# A nanobody against the sulfur carrier subunit of molybdopterin synthase

The target, the sulfur carrier subunit of molybdopterin synthase from Flavobacteriaceae, had this sequence: MEVKLIYHGKLAELMKFATEPFHTEALTAADLSSELLKLHPELANSTFQLAQKNAIISGHDPISEGTIDIFPPFSGG

The starting binder was a nanobody of 113 residues: QVQLQESGGGLVQAGGSLRLSCAASGNTLRIYPMGWYRQAPGKEREFVAAIDNDGDTYYADSVKGRFTISRDNAKNTVYLQMNSLKPEDTAVYYCASLIEGYWGQGTQVTVSS

Modelled complex:
């Protein structure tokens, strides 16, 4: 499936770009995050959250084609 | 709901070894990428090591060759074997999930010269 990854805040600065088209065979957010770590090991420097359709998705949640937002950690949590 | 609990910290002489454990409760973490981070007084928290859900490992340059991350999915536990410890490794060590940002409360490691 085809996804469009959007890196937000300090993650965009870390990556040196904000947007990445990506072909994935991952079915869940956790599997996708593992693929992203292999592609961009610098993502290990911080935790992150994935969102799709204006909702934060859990590691067990399915992903679908389209835009996936990647956020740095929020304070307090 | 996932809770993480670190253990295995303590005081050790330079050149010594420690093994940290991170036990997860609640949902299994066997499909999550996991990491160890550390924070020394007056410094920002820094990355130490990570292991993805396929078992591939990633290390900060400062610990490469001395520290080993591993996981036991049957026990929902992640480990950090720390060898050849240096005073510069003194910090609170935190276990975290790389996605969703679950964090443990930390375990103190103090390396005396």
């Amino acid at each position: 499936m085809e996804v469009k990854l959007i890196y937000h805040g300090k993650l965009a600065e870390l990556m040196k770009f904000a947007t990445e088209p990506f072909h994935t065979e991952a079915l869940t957010a956790a599997d996708l995050s593992s693929e992203l770590l292999k592609l961009h090991p610098e993502l290990a420097n911080s935790t992150f959250q994935l969102a799709q359709k204006n909702a934060i998705i859990s590691g067990h949640d399915p992903i679908s084609e389209g835009t996936i937002d990647i956020f740095p950690p929020f304070s307090g949590g | 709901q996932v809770q993480l609990q670190e253990s295995g910290g303590g005081l050790v002489q330079a050149g010594g070894s420690l093994r940290l454990s991170c036990a997860a409760s609640g949902n299994t973490l066997r499909i999550y990428p996991m990491g160890w981070y550390r924070q020394a007084p007056g410094k920002e928290r820094e990355f130490v090591a990570a292991i993805d859900n396929d078992g591939d490992t990633y290390y900060a340059d400062s610990v490469k060759g001395r520290f080993t991350i591993s996981r036991d999915n049957a026990k929902n536990t992640v480990y950090l074997q720390m060898n050849s410890l240096k005073p510069e490794d003194t910090a609170v060590y935190y276990c975290a999930s790389l996605i969703e940002g679950y964090w443990g409360q930390g375990t103190q490691v103090t390396v005396s010269s």

## The site

The nanobody's CDR2 faced a target helix bearing D31, S34, L37 and K38. CDR3 lay along target F48, CDR1 met the target's S58–H60 loop, and framework residues covered target A44, N45 and T47. Numbering runs sequentially along each chain, without an antibody scheme, and residues belong to the binder unless assigned to the target. All structures and changes in binding were computed, not measured.

## The CDR loops around target K38 and H60

The first candidate combined T28S and D52E. T28 had grazed target H60, while D52 had packed on target S34 and formed a salt bridge with target K38. This binder was predicted to engage the target far less tightly than the starting design, and no reliable pose emerged. Glutamate kept the charge, but its extra length may have fitted poorly.

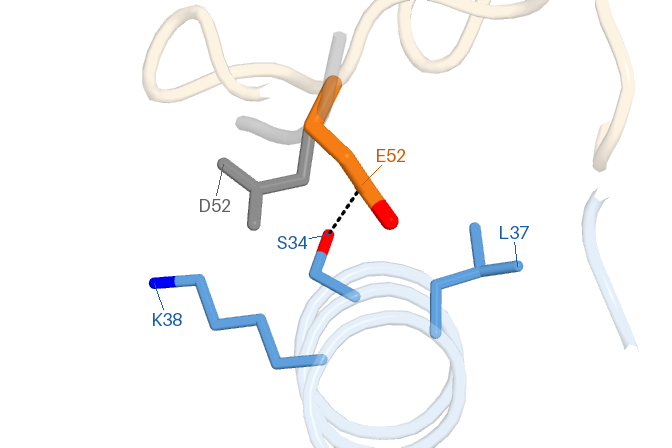
D52E beside target S34, L37 and K38, with the old side chain gray, the new one orange and target residues blue. Here and below, any dashes link polar atoms that lie close in one sampled model; the description keeps to bonds found in a majority of the models.

Next came N27Q with L98Y. N27 had brushed target H60; L98 had rested on target L37 and A44 and shared a backbone hydrogen bond with target F48. Were the pair adopted, the target was expected to be held far more weakly. The complex could not be modelled confidently, perhaps because tyrosine was too bulky for leucine's place.

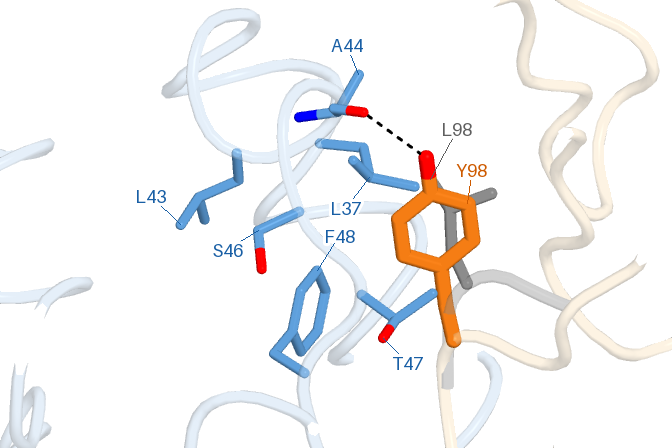
L98Y among target L37, A44 and F48.

Y32R replaced a tyrosine that lay against target G59 and H60 and hydrogen-bonded to that glycine's backbone. The computed verdict was that binding deteriorated sharply, leaving no dependable pose. A flexible, charged arginine was probably a poor substitute for a flat ring against this loop.

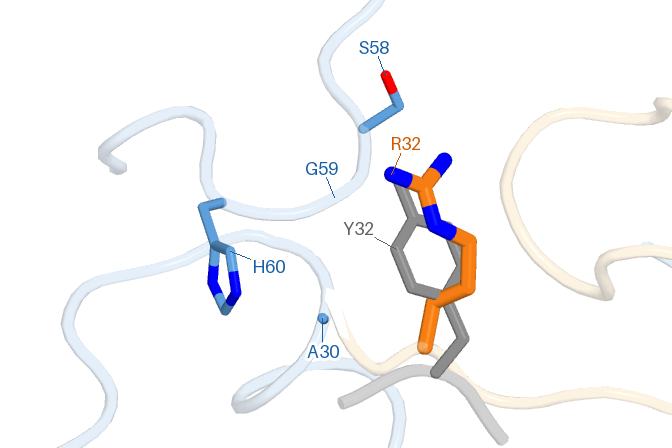
Y32R near target S58, G59 and H60.

Y32R was then paired with D52N, altering both the ring on the target loop and an acid facing target K38. With these applied, predicted binding was greatly reduced, and the binder's placement was uncertain. Since Y32R alone had done likewise, little could be learned about asparagine.

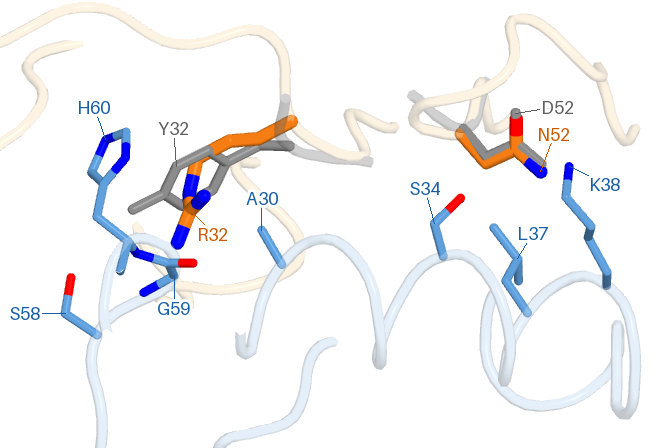
Y32R and D52N, overlaid on the earlier pose, with target S34, K38, G59 and H60.

N53R and D54Y changed an asparagine hydrogen-bonded to target D31 and S34 and an aspartate salt-bridged to target K38. The binder bearing them was predicted to engage far less tightly than the best design so far. No convincing pose resulted; crowding by two large side chains, or the lost charge pair, could have been responsible.

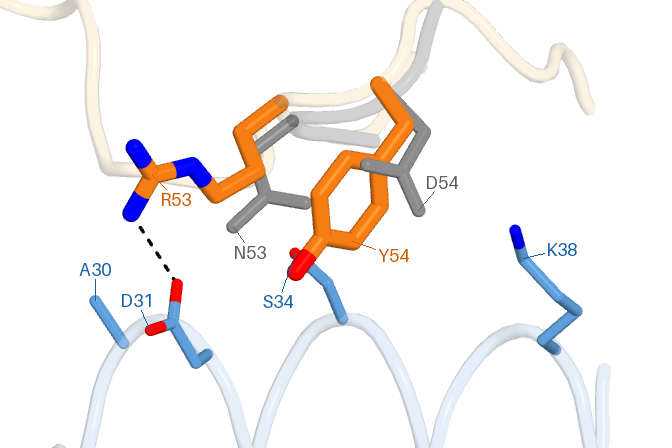
N53R and D54Y opposite target D31, S34 and K38.

D52M with D54E altered two of the three aspartates around target K38. Adopting them was expected to weaken the hold on the target greatly. The model settled on no trustworthy arrangement, possibly because both longer side chains were hard to accommodate around the lysine.

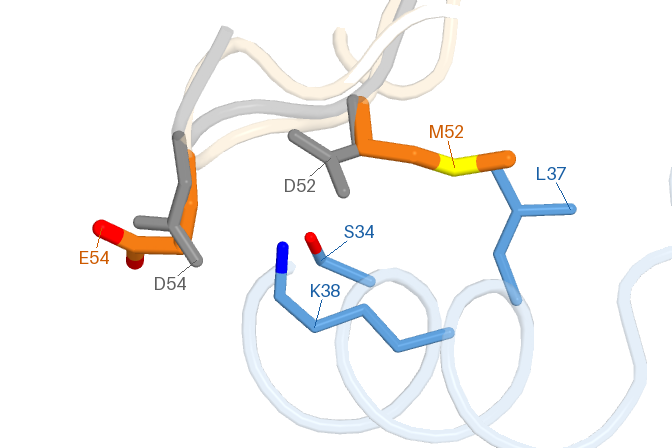
D52M and D54E, overlaid on the earlier pose, beside target S34, L37 and K38.

## The surface from target A30 to F48

I31M and Y32G replaced an isoleucine packed on target A30 and H60 and the tyrosine on the target's G59–H60 loop. The prediction was that binding deteriorated. M31 reached target G59, but G32 only skimmed target A30 and S33, and N53 lost its hydrogen bond to target S34. Methionine apparently could not make up for the missing ring.

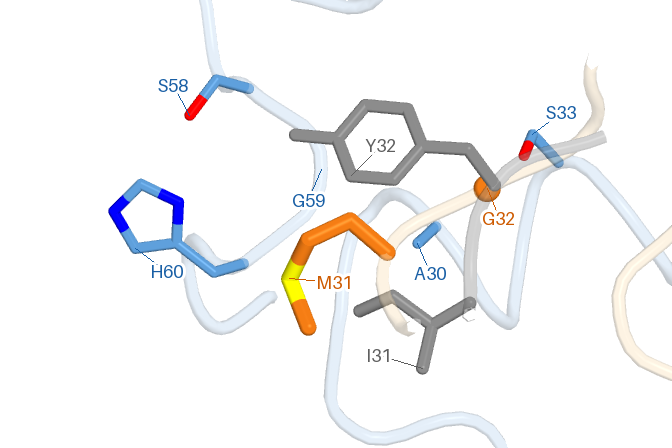
I31M and Y32G near target A30, S33, G59 and H60.

I99S shortened a CDR3 side chain that had packed on target A29, S33 and L50. With it applied, modelled binding was greatly reduced, and no credible pose remained. Small, polar serine presumably left a largely nonpolar patch unfilled.

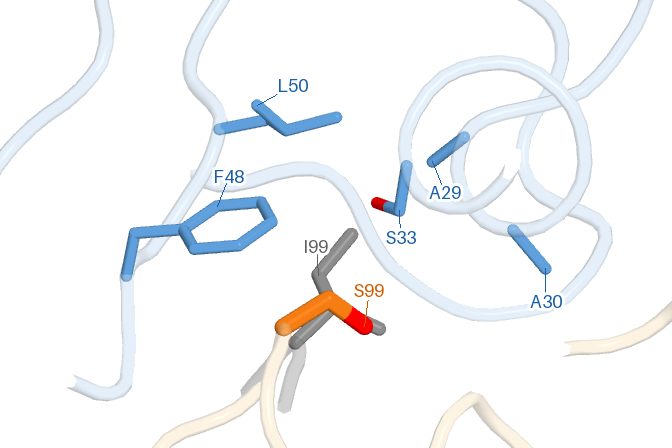
I99S facing target A29, S33, F48 and L50.

I31N and L98N put amides where aliphatic side chains had touched target A30 and H60, and target L37 and A44, respectively. This binder was predicted to engage far less tightly than the best design so far, with no reliable pose. Burying an amide against target L37 was a plausible cost, though neither mutation was isolated.

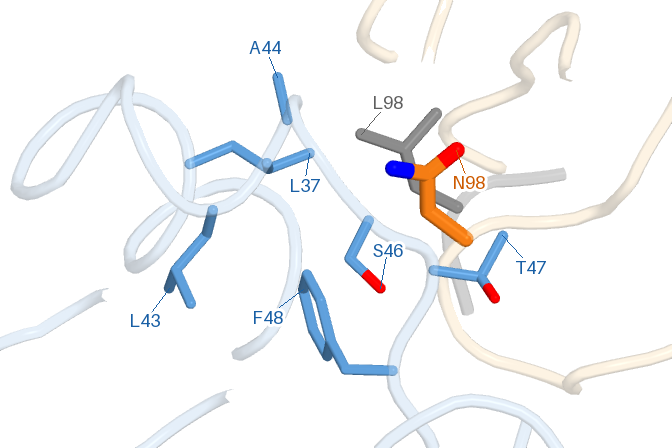
L98N among target L37, A44 and F48.

N53H came with G101T. N53 had hydrogen-bonded to target D31 and S34, and G101 had scarcely met target T47 and F48. Were both adopted, the target was expected to be held more weakly. T101 packed on target T47 and P73, and H53 bonded to target S34 but not D31. Y32 also lost its bond to target G59, so the added packing may not have repaid the lost hydrogen bonds.

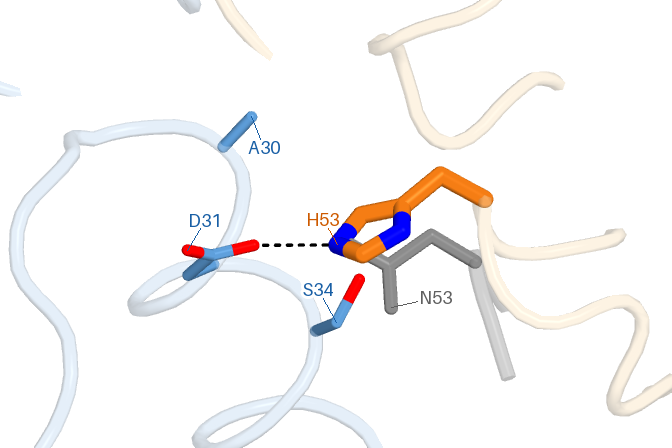
N53H beside target A30, D31 and S34.

I31G and N53S trimmed the side chains that had met target A30 and H60, and target D31 and S34, respectively. The computed verdict was that binding improved, and this became the best design so far. G31 made only glancing contacts, while S53 bonded to target S34 through both side chain and backbone, and T28 gained a backbone hydrogen bond with target H60. Smaller residues may have let both loops settle closer.

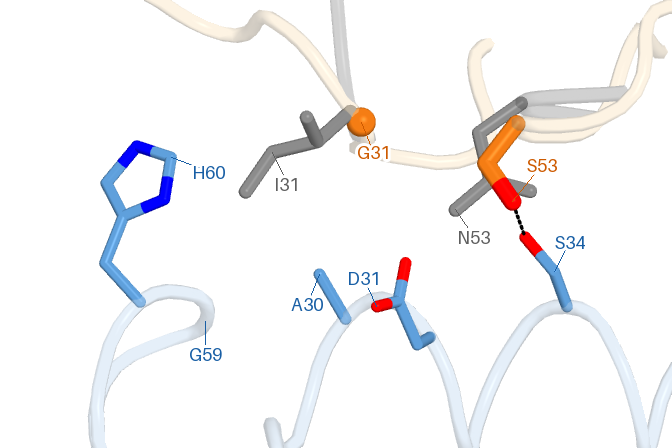
N53S and I31G near target A30, D31, S34 and H60.

## The helix face at target L37 and the neighboring loops

On that new background, D56E lengthened an acid paired with target K38, and Y58S removed a ring lying on target L37 and P41. With these applied, predicted binding was greatly reduced, and no pose could be trusted. Uncovering the nonpolar helix face was a likely cause, although glutamate may have contributed.

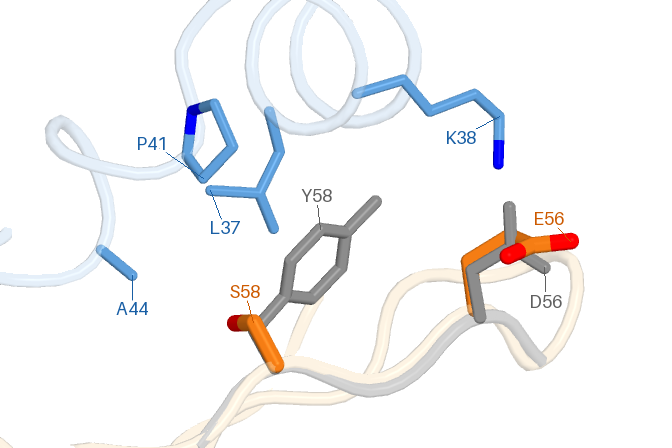
Y58S and D56E, overlaid on the earlier pose, with target L37, K38, P41 and A44.

D52L and L98I changed an aspartate salt-bridged to target K38 and the leucine on target L37 and A44. The binder bearing them was predicted to engage more tightly than the best design so far, and both were carried forward. L52 packed on target L37 and K38, while I98 packed on target L37 and F48 and kept its backbone bond. S53 gained a hydrogen bond to target D31, though Y58 lost touch with target L37.

The salt bridge from position 52 thus appeared dispensable, with D54 and D56 still pairing with the lysine. Compact, branched side chains probably suited this nonpolar patch, but the credit could not be divided between them.

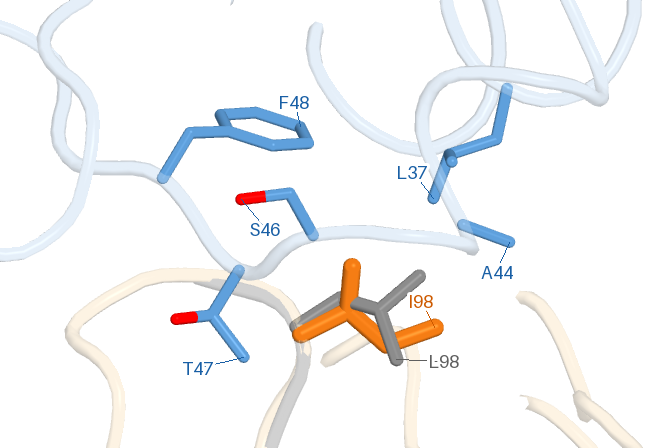
L98I among target L37, A44 and F48.

E100D shortened a glutamate that packed on target S58 and hydrogen-bonded to the backbones of target F48 and G59. Were it adopted, the target was expected to be held about equally tightly, and E100 was retained. Aspartate preserved all three interactions, suggesting that either acid could reach. Elsewhere, I99 gained packing on target A29 and S33, while S53 lost its bond to target D31.

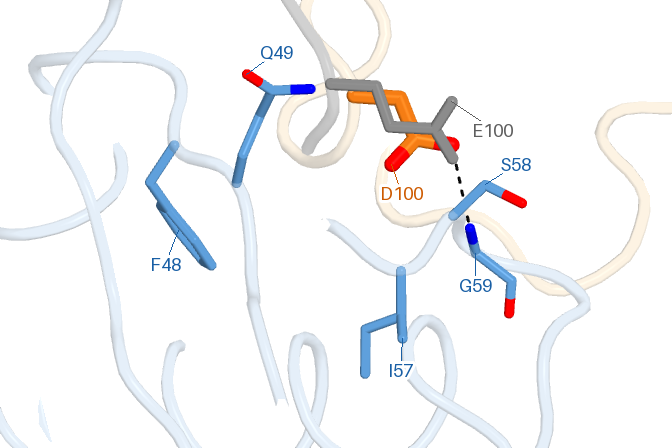
E100D near target F48, S58 and G59.

D54Q and E100W replaced two acids, one paired with target K38 and the other bonded to target F48 and G59. The prediction was that binding deteriorated sharply, and no confident model was obtained. Glutamine could not form a salt bridge, and tryptophan may have crowded the target loop; either might have been decisive.

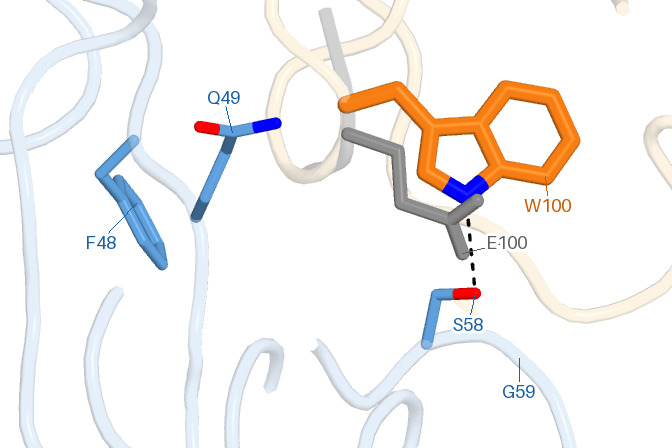
E100W beside target F48, S58 and G59.

Y58F removed the hydroxyl from a ring that by then packed only on target P41. With it applied, predicted binding was enhanced, and the mutation was kept. F58 contacted target L37, P41 and A44, suggesting that a wholly nonpolar ring sat more snugly on this surface.

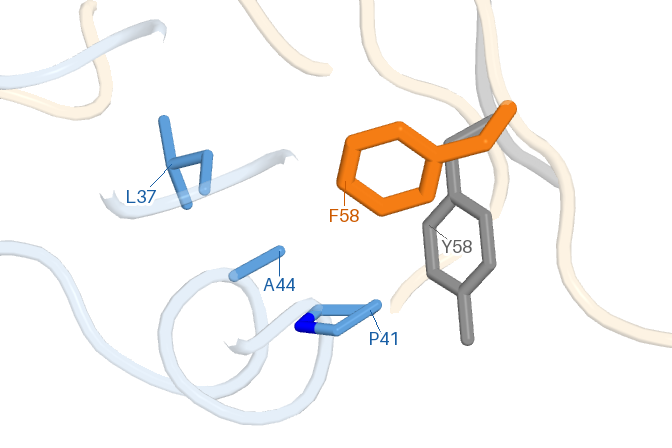
Y58F against target L37, P41 and A44.

## What the target favors

The best design overall carried I31G, D52L, N53S, Y58F and L98I. It had a confidently modelled interface and was predicted to bind far better than the starting nanobody.

Its sequence was: QVQLQESGGGLVQAGGSLRLSCAASGNTLRGYPMGWYRQAPGKEREFVAAILSDGDTFYADSVKGRFTISRDNAKNTVYLQMNSLKPEDTAVYYCASIIEGYWGQGTQVTVSS

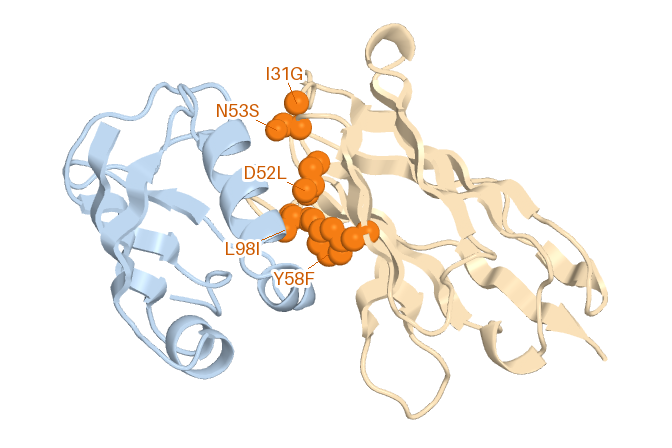
The final complex, with the target pale blue, the binder pale orange and side chains that differ from the start as orange spheres.

The predictions favored a nonpolar center around target L37, P41, A44 and F48, covered by branched aliphatic residues at binder positions 52, 98 and 99 and phenylalanine at 58. Around it, they favored tyrosine at 32 and either acid at 100 for the target's S58–H60 loop, along with small residues at 31 and 53, where serine bonded to target D31 and S34. Aspartates at 54 and 56 remained paired with target K38, and framework Y37, F47 and W103, never varied, covered target A44 and T47.

The predictions argued against removing the ring at 32 or placing serine at 99. Less certainly, because these mutations came in pairs, they disfavored bulky residues at 53, 98 and 100, small polar residues at 58 and 98, and replacement of the aspartates at 54 and 56.